A nanobody against a MarR family regulator

The starting design is a 122-residue nanobody that sits across a largely helical face of a MarR family winged helix-turn-helix transcriptional regulator from Actinomycetes. All structures and changes in binding described here are computed predictions, not measurements.

Target sequence: MSREDLHVTGLGTQLRRLLDRLEHDVADLGADLGLEGWRPRYSPVVRAVLAHGPLTIREVARATGVTHSAASQTVAQMRRDGWLRTARGVDGRERVVDLTGRARELVPLLEREWRTTEVAVADLDAELPMPLGELLTSAERALDRRSLRERMP

Starting nanobody: QVQLQESGGGLVQAGGSLRLSCAKSGRPIIINTMGWFRQAPGKEREFVAAISLLAGKTNYADSVKGRFTILRDKGMNTAYLQMNSLEPEDTAVYYCAAKTSSFTRSGDYDFWGQGTQVTVSS

Co-folded model of the target and the binder:
Amino acid sequence: MSREDLHVTGLGTQLRRLLDRLEHDVADLGADLGLEGWRPRYSPVVRAVLAHGPLTIREVARATGVTHSAASQTVAQMRRDGWLRTARGVDGRERVVDLTGRARELVPLLEREWRTTEVAVADLDAELPMPLGELLTSAERALDRRSLRERMP
Amino acid sequence: QVQLQESGGGLVQAGGSLRLSCAKSGRPIIINTMGWFRQAPGKEREFVAAISLLAGKTNYADSVKGRFTILRDKGMNTAYLQMNSLEPEDTAVYYCAAKTSSFTRSGDYDFWGQGTQVTVSS
């Protein structure tokens, strides 16, 4: 039902297609760097944990800008793949996730992938009317002021 | 709430140096750019410097090029502004700012610190 609504609007389909293309290219770079099997959607989670230390699922969702359900699903997969482990938080009340030793050993390669991707996106941006990230952020701010639903007659 | 805390401000003689720090804490949100702005009395806030946290790409206002250096730490939660060859015209409240995009050349910043005073005496 909601997937069909996204296809009908066209915008959701365009955004999904662009994201899929970008993630495919990042995965290709990852394979060249020796990160075969790495999924680009794991990178925001790793980056959040590197920046903030161990996090709850709710904190991962907030840090990466996704729903709690999406964060939970990604974390579960990362745990199965050996990139994350669970622990108790500082106060012992909530469970947190942290990088495994295996994941920490990959961090230099991940950081190279992230830097290379940022450089490539900047090159792409030079061909666009404005930087893509600035446009997306502006759209999110506009939607915070007045949701898409509120713009519908 | 994301919190940005500036430190390192103060009074310094002309020709001297200061290093400002800005530490991000609070709500864990991924930030891709940190920057510095300043506002002198009676003037509008102006851009000073920005750095992308992943690639380390920098951008500087013309008025500070060659004298100021923006740096980031490896943990990507702290930015620094090394200010050398300070002049009385550099006197201002300096504000740390952060945003989620990695574009350093301009644009709106989402998070702001409360500011730290830098005073350069002649």

Numbering is sequential along each chain, with no antibody scheme. In CDR1, Pro28 lies against target His52, Leu55 and Glu59, and Ile30 against target Pro44 and Arg47. CDR2 sets Leu54 on target Arg47 and Trp114, and Ala55 on target Glu118. CDR3 supplies salt bridges, from Lys99 to target Glu134 and from Asp108 and Asp110 to target Arg141. Each variant is made from and compared with the baseline, the best design so far.

1. For the I29G/S101R variant, predicted affinity declines sharply. Ile29 only grazes the target, whereas Ser101 rests on target Gly133 and hydrogen-bonds to Glu134. The variant has no reliable pose. Arginine may be too large here, or glycine may loosen CDR1, but the effects cannot be separated.

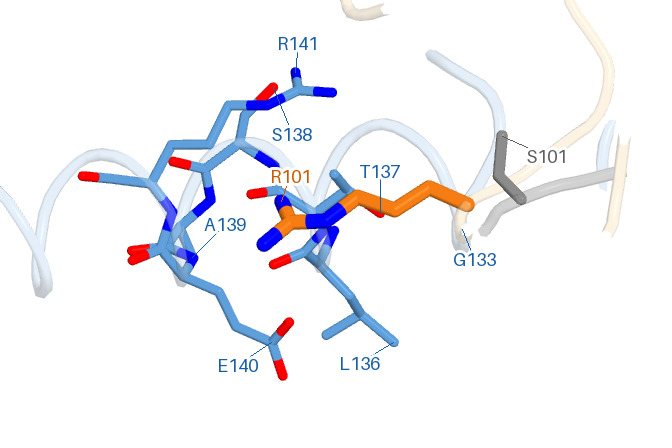
S101R overlaid on the earlier pose near target Gly133 and Thr137, with the old side chain gray, the new one orange and target residues blue. The close-ups each come from a single predicted structure, whose polar contacts are dashed; the description keeps to bonds found in a majority of the models.

2. L54F probably impairs binding severely. Leu54 nestles against target Arg47 and Trp114, and with phenylalanine the nanobody cannot be placed with confidence. The larger, stiffer ring may be hard to accommodate with the rest of the binder as it stands.

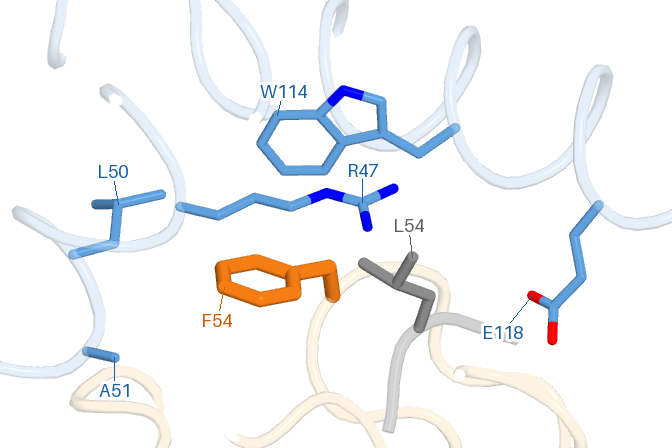
L54F beside target Arg47, Ala51 and Trp114.

3. P28S/G107Q leaves the nanobody a much weaker predicted binder, without a dependable pose. Pro28 provides packing and a main-chain hydrogen bond to target Ala63, while Gly107 merely brushes target Glu134. Losing proline's ring and rigidity is a plausible cost, though the glutamine could also contribute.

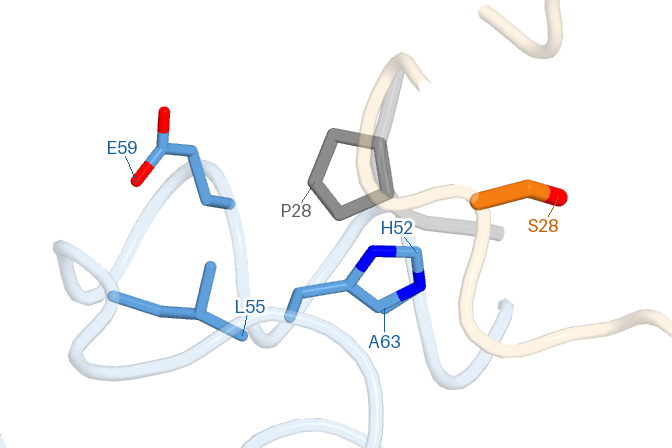
P28S overlaid on the earlier pose, with target His52, Leu55, Glu59 and Ala63.

4. Given A55G, the variant is expected to fall far short of the baseline. Ala55 touches target Glu118 and hydrogen-bonds to it through its backbone. No trustworthy pose emerges for glycine, which presumably gives up useful packing and makes CDR2 more flexible.

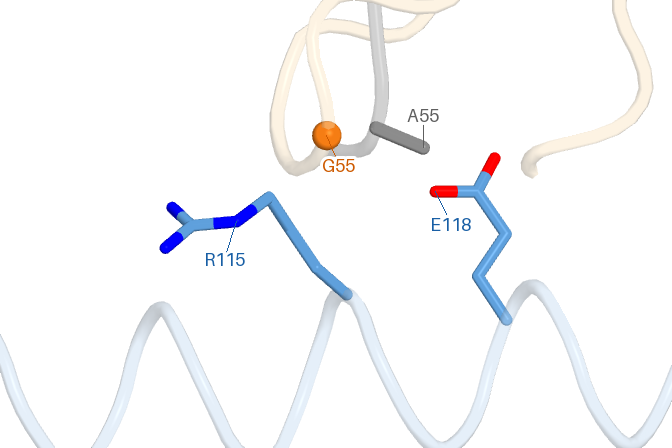
A55G beside target Arg115 and Glu118.

5. With R105G/D108N, the modelled interaction is reinforced. Position 108 trades its salt bridge to target Arg141 for hydrogen bonds to Glu134, Ser138 and Arg141, plus packing that includes Thr137. The backbone of binder Tyr109 also bonds to that arginine. An amide both donates and accepts hydrogen bonds, which probably suits this patch of mixed charge. Position 105 makes no lasting contact either way, but could act indirectly. Both mutations enter the baseline.

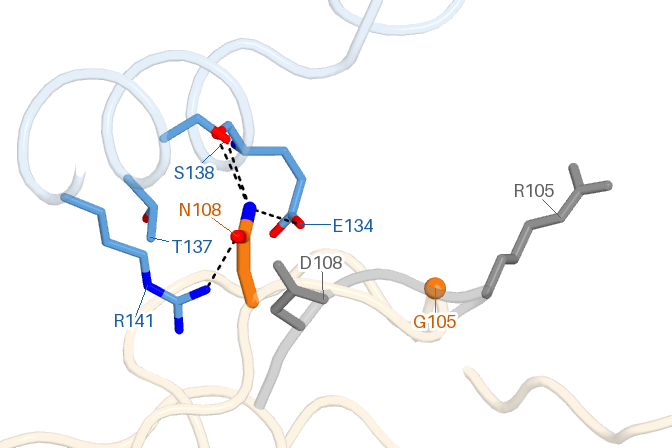
D108N and R105G, with target Glu134, Thr137, Ser138 and Arg141.

6. For the L54F/N108D variant, computed affinity drops steeply, and the pose becomes uncertain. The variant removes the amide that bonds to target Glu134 and Ser138 and repeats a CDR2 mutation already costly alone, so either could be responsible.

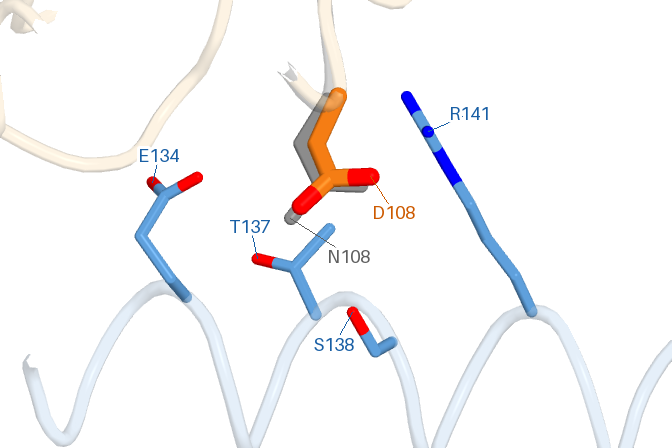
N108D overlaid on the earlier pose, with target Glu134, Ser138 and Arg141.

7. P28K/I30Q brings a probable large impairment. In the baseline, Pro28 covers target His52 and Leu55, Ile30 covers target Pro44, Arg47 and Thr64, and both bond to the backbone of target Ala63. The new contacts cannot be assigned reliably, but flexible polar side chains seem poor substitutes for this compact nonpolar pair.

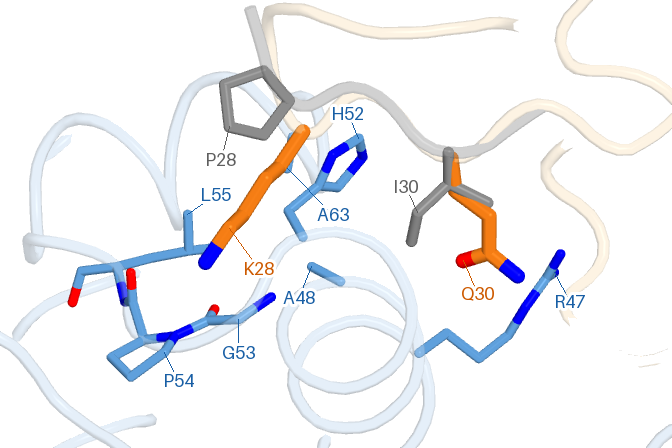
P28K and I30Q overlaid on the earlier pose, with target Arg47, His52, Leu55 and Ala63.

8. S101N makes the nanobody a stronger predicted binder. Like serine, asparagine lies on target Gly133 and hydrogen-bonds to Glu134, but it also bonds to the Gly133 backbone and to Thr137. Its slightly longer reach and added polar atom probably explain the gain, and it is carried forward.

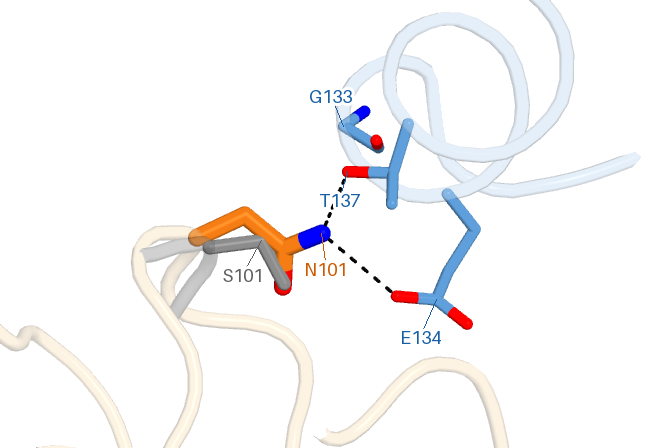
S101N beside target Gly133, Glu134 and Thr137.

9. Given I30D/N32Y/N108S/Y109D, binding is expected to fall well below the baseline. Ile30's nonpolar contact with target Pro44, Arg47 and Ala48 is handed to a carboxylate, and Asn32, which bonds to target Arg47, becomes a bulky ring. In CDR3, the well-connected Asn108 is shortened and its neighbor turns acidic. Without a credible pose, no single mutation can be blamed.

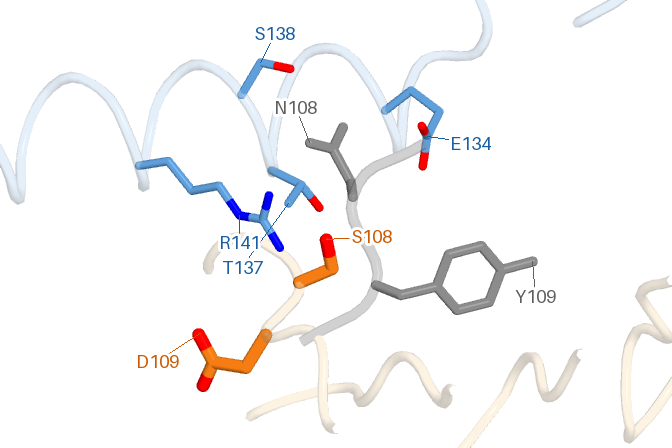
N108S and Y109D overlaid on the earlier pose, with target Glu134, Ser138 and Arg141.

10. Due to A55G, now on the updated baseline, the predicted interaction is badly undermined. Gly55 keeps the backbone hydrogen bond to target Glu118 but no longer packs against it, and binder Ser102 loses its packing there too. A new salt bridge from framework Lys74 to target Glu111 does not compensate. The alanine methyl evidently matters, through contact, loop shape or both.

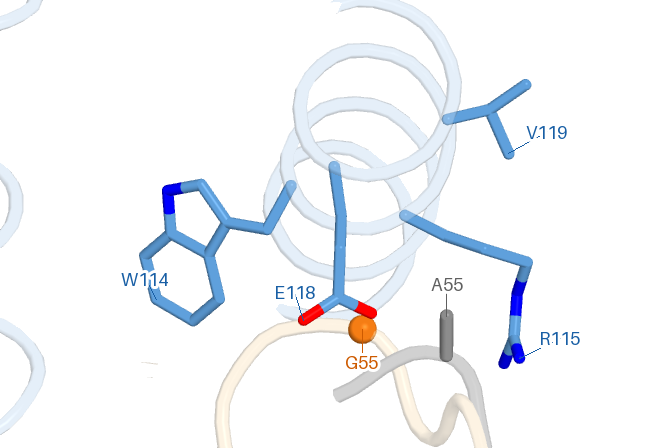
A55G with target Trp114, Arg115, Glu118 and Val119.

11. For the P28V/I29S/G107R/D110E variant, predicted affinity declines. Val28 keeps target His52 but releases Leu55 and Glu59. Ser29 gains bonds to the target backbone at Pro44 and Ala63, while binder Ile30 comes off target Pro44 and Arg47. Arg107 finds no steady partner, and Glu110 loses the bridge to target Arg141 and sits near the like-charged Glu140. Either loop could account for the loss.

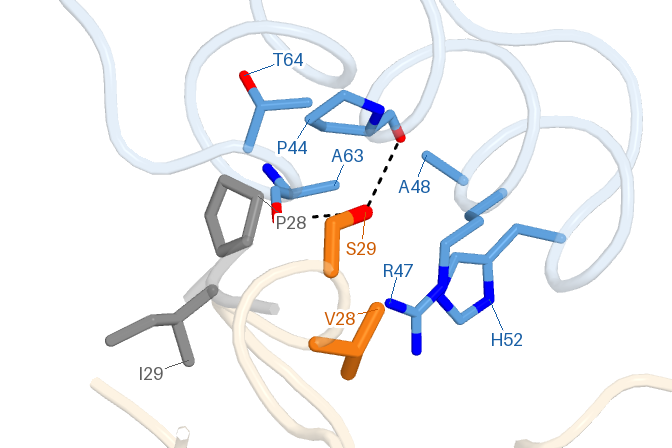
I29S and P28V near target Pro44, His52 and Ala63, with the old binder overlaid on the new pose.

12. R27K is probably a wash. Lysine leans on target Arg62 just as arginine does, and still puts positive charges close together. The chemistry hardly changes, and the baseline keeps Arg27.

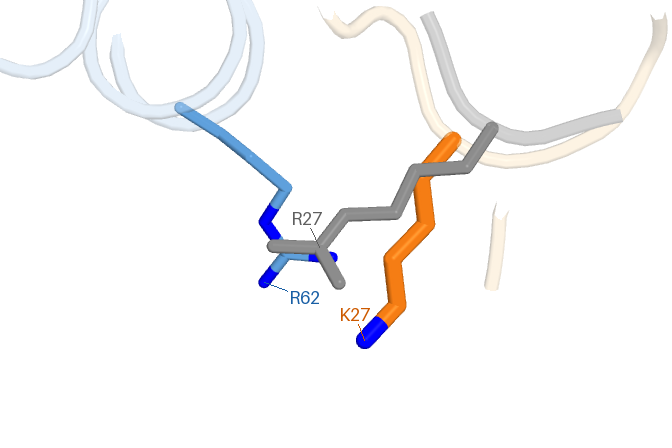
R27K beside target Arg62.

13. F103N leaves the nanobody about as good a binder in the prediction. Asparagine meets target Pro131 and Glu134 as phenylalanine does, suggesting that this contact needs no aromatic ring. The mutation is not kept.

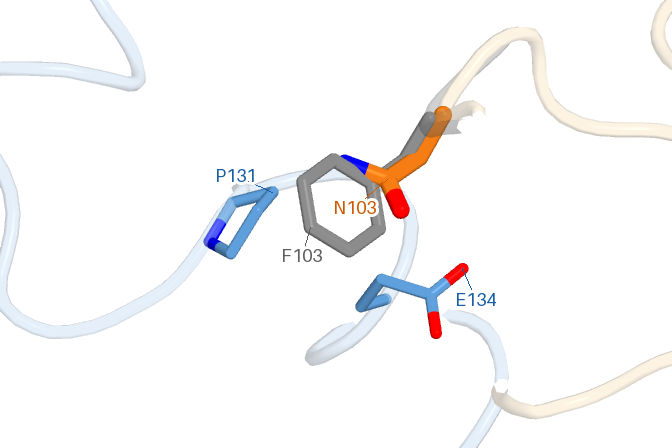
F103N beside target Pro131 and Glu134.

14. Given A55G/N108D, the variant is expected to bind far less well than the baseline. Gly55 again loses its packing against target Glu118. Asp108 regains the salt bridge to target Arg141 but gives up the bonds to Glu134 and Ser138. Binder Lys99 also loses its bridge to target Glu134, and Asn101 its bond to target Gly133. Since A55G is so damaging alone, the aspartate's share is unclear.

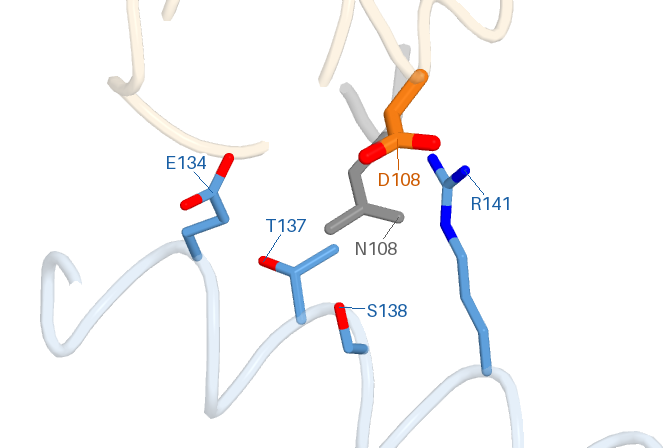
N108D with target Glu134, Thr137, Ser138 and Arg141.

15. With L54F/K57V/K99R/F103G, the computed interaction is strengthened. Phe54 keeps leucine's partners, target Arg47 and Trp114. Val57 packs against target Arg115, whereas lysine scarcely reached the target. Arg99 preserves the bridge to target Glu134, and Gly103 gives up the ring's contacts. Binder Ala55 gains packing on target Trp114 and Arg115, although it, Pro28 and Ile31 lose backbone hydrogen bonds. CDR2 seems to reseat, which may explain why Phe54 is now tolerated, but no mutation can be credited separately. All four are carried forward.

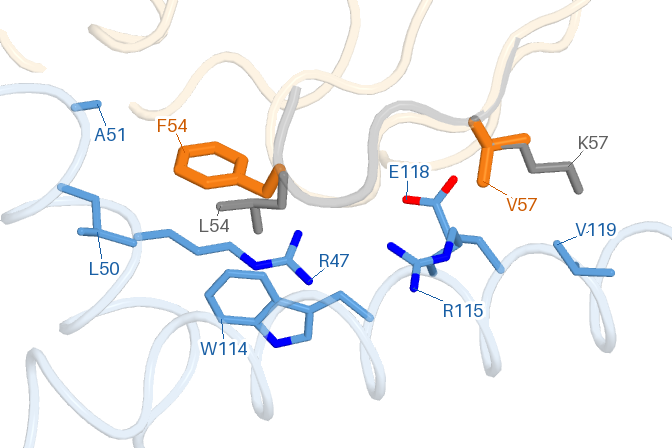
L54F and K57V near target Arg47, Trp114 and Arg115, with the old binder overlaid on the new pose.

16. For the I30L variant, predicted affinity improves. In the baseline, Ile30 touches target Pro44, Ala48, Ala63 and Thr64. Leucine packs against target Pro44 and Arg47 while retaining the main-chain bond to Ala63. Moving the branch outward by a carbon probably gives a better fit against the arginine, and the mutation is kept.

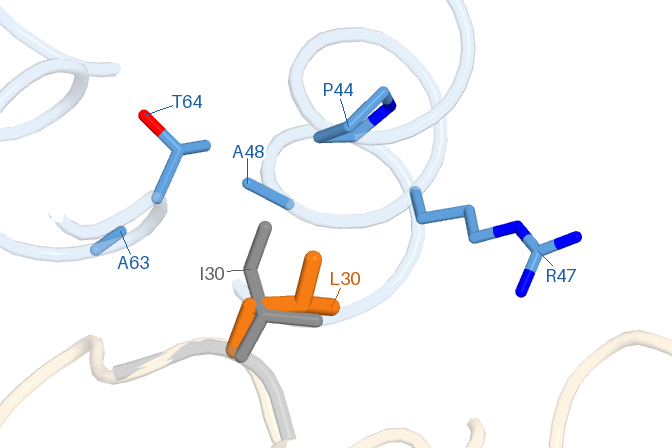
I30L among target Pro44, Arg47, Ala48, Ala63 and Thr64.

The best design is this last variant, I30L/L54F/K57V/K99R/S101N/F103G/R105G/D108N relative to the start. It has a confidently modelled interface and is predicted to bind far better than the starting nanobody.

Final nanobody: QVQLQESGGGLVQAGGSLRLSCAKSGRPILINTMGWFRQAPGKEREFVAAISLFAGVTNYADSVKGRFTILRDKGMNTAYLQMNSLEPEDTAVYYCAARTNSGTGSGNYDFWGQGTQVTVSS

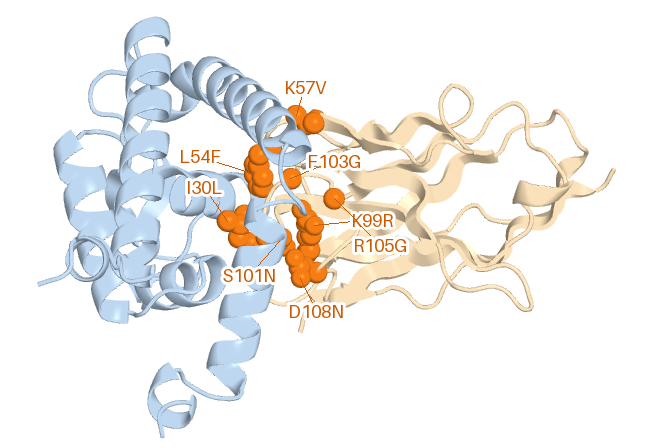
The whole final complex, with the target pale blue, the binder pale orange and side chains that differ from the start as orange spheres.

The predictions favor nonpolar packing from CDR1 and CDR2, with polar contacts from CDR3. CDR1 does best with Pro28 against target His52, Leu55 and Glu59, and Leu30 against target Pro44 and Arg47, its backbone bonded to Ala63. CDR2 wants alanine at 55, by target Trp114, Arg115 and Glu118, and a hydrophobe at 54, on target Arg47 and Trp114. Phenylalanine is favored there only in the company of Val57, Arg99 and Gly103.

Along the target helix from Gly133 to Arg141, the favored binder has a basic residue at 99 for target Glu134, aspartate at 110 for target Arg141, and asparagines at 101 and 108, although the bonds first made by Asn101 are not evident in the final model. Binder position 27 accepts lysine, and 103 can do without its ring. The predictions argue most clearly against glycine at 55. On the weaker evidence of combined mutations, they also discourage replacing Pro28, putting a polar or charged side chain at 30, placing arginine at 101, or returning to aspartate at 108.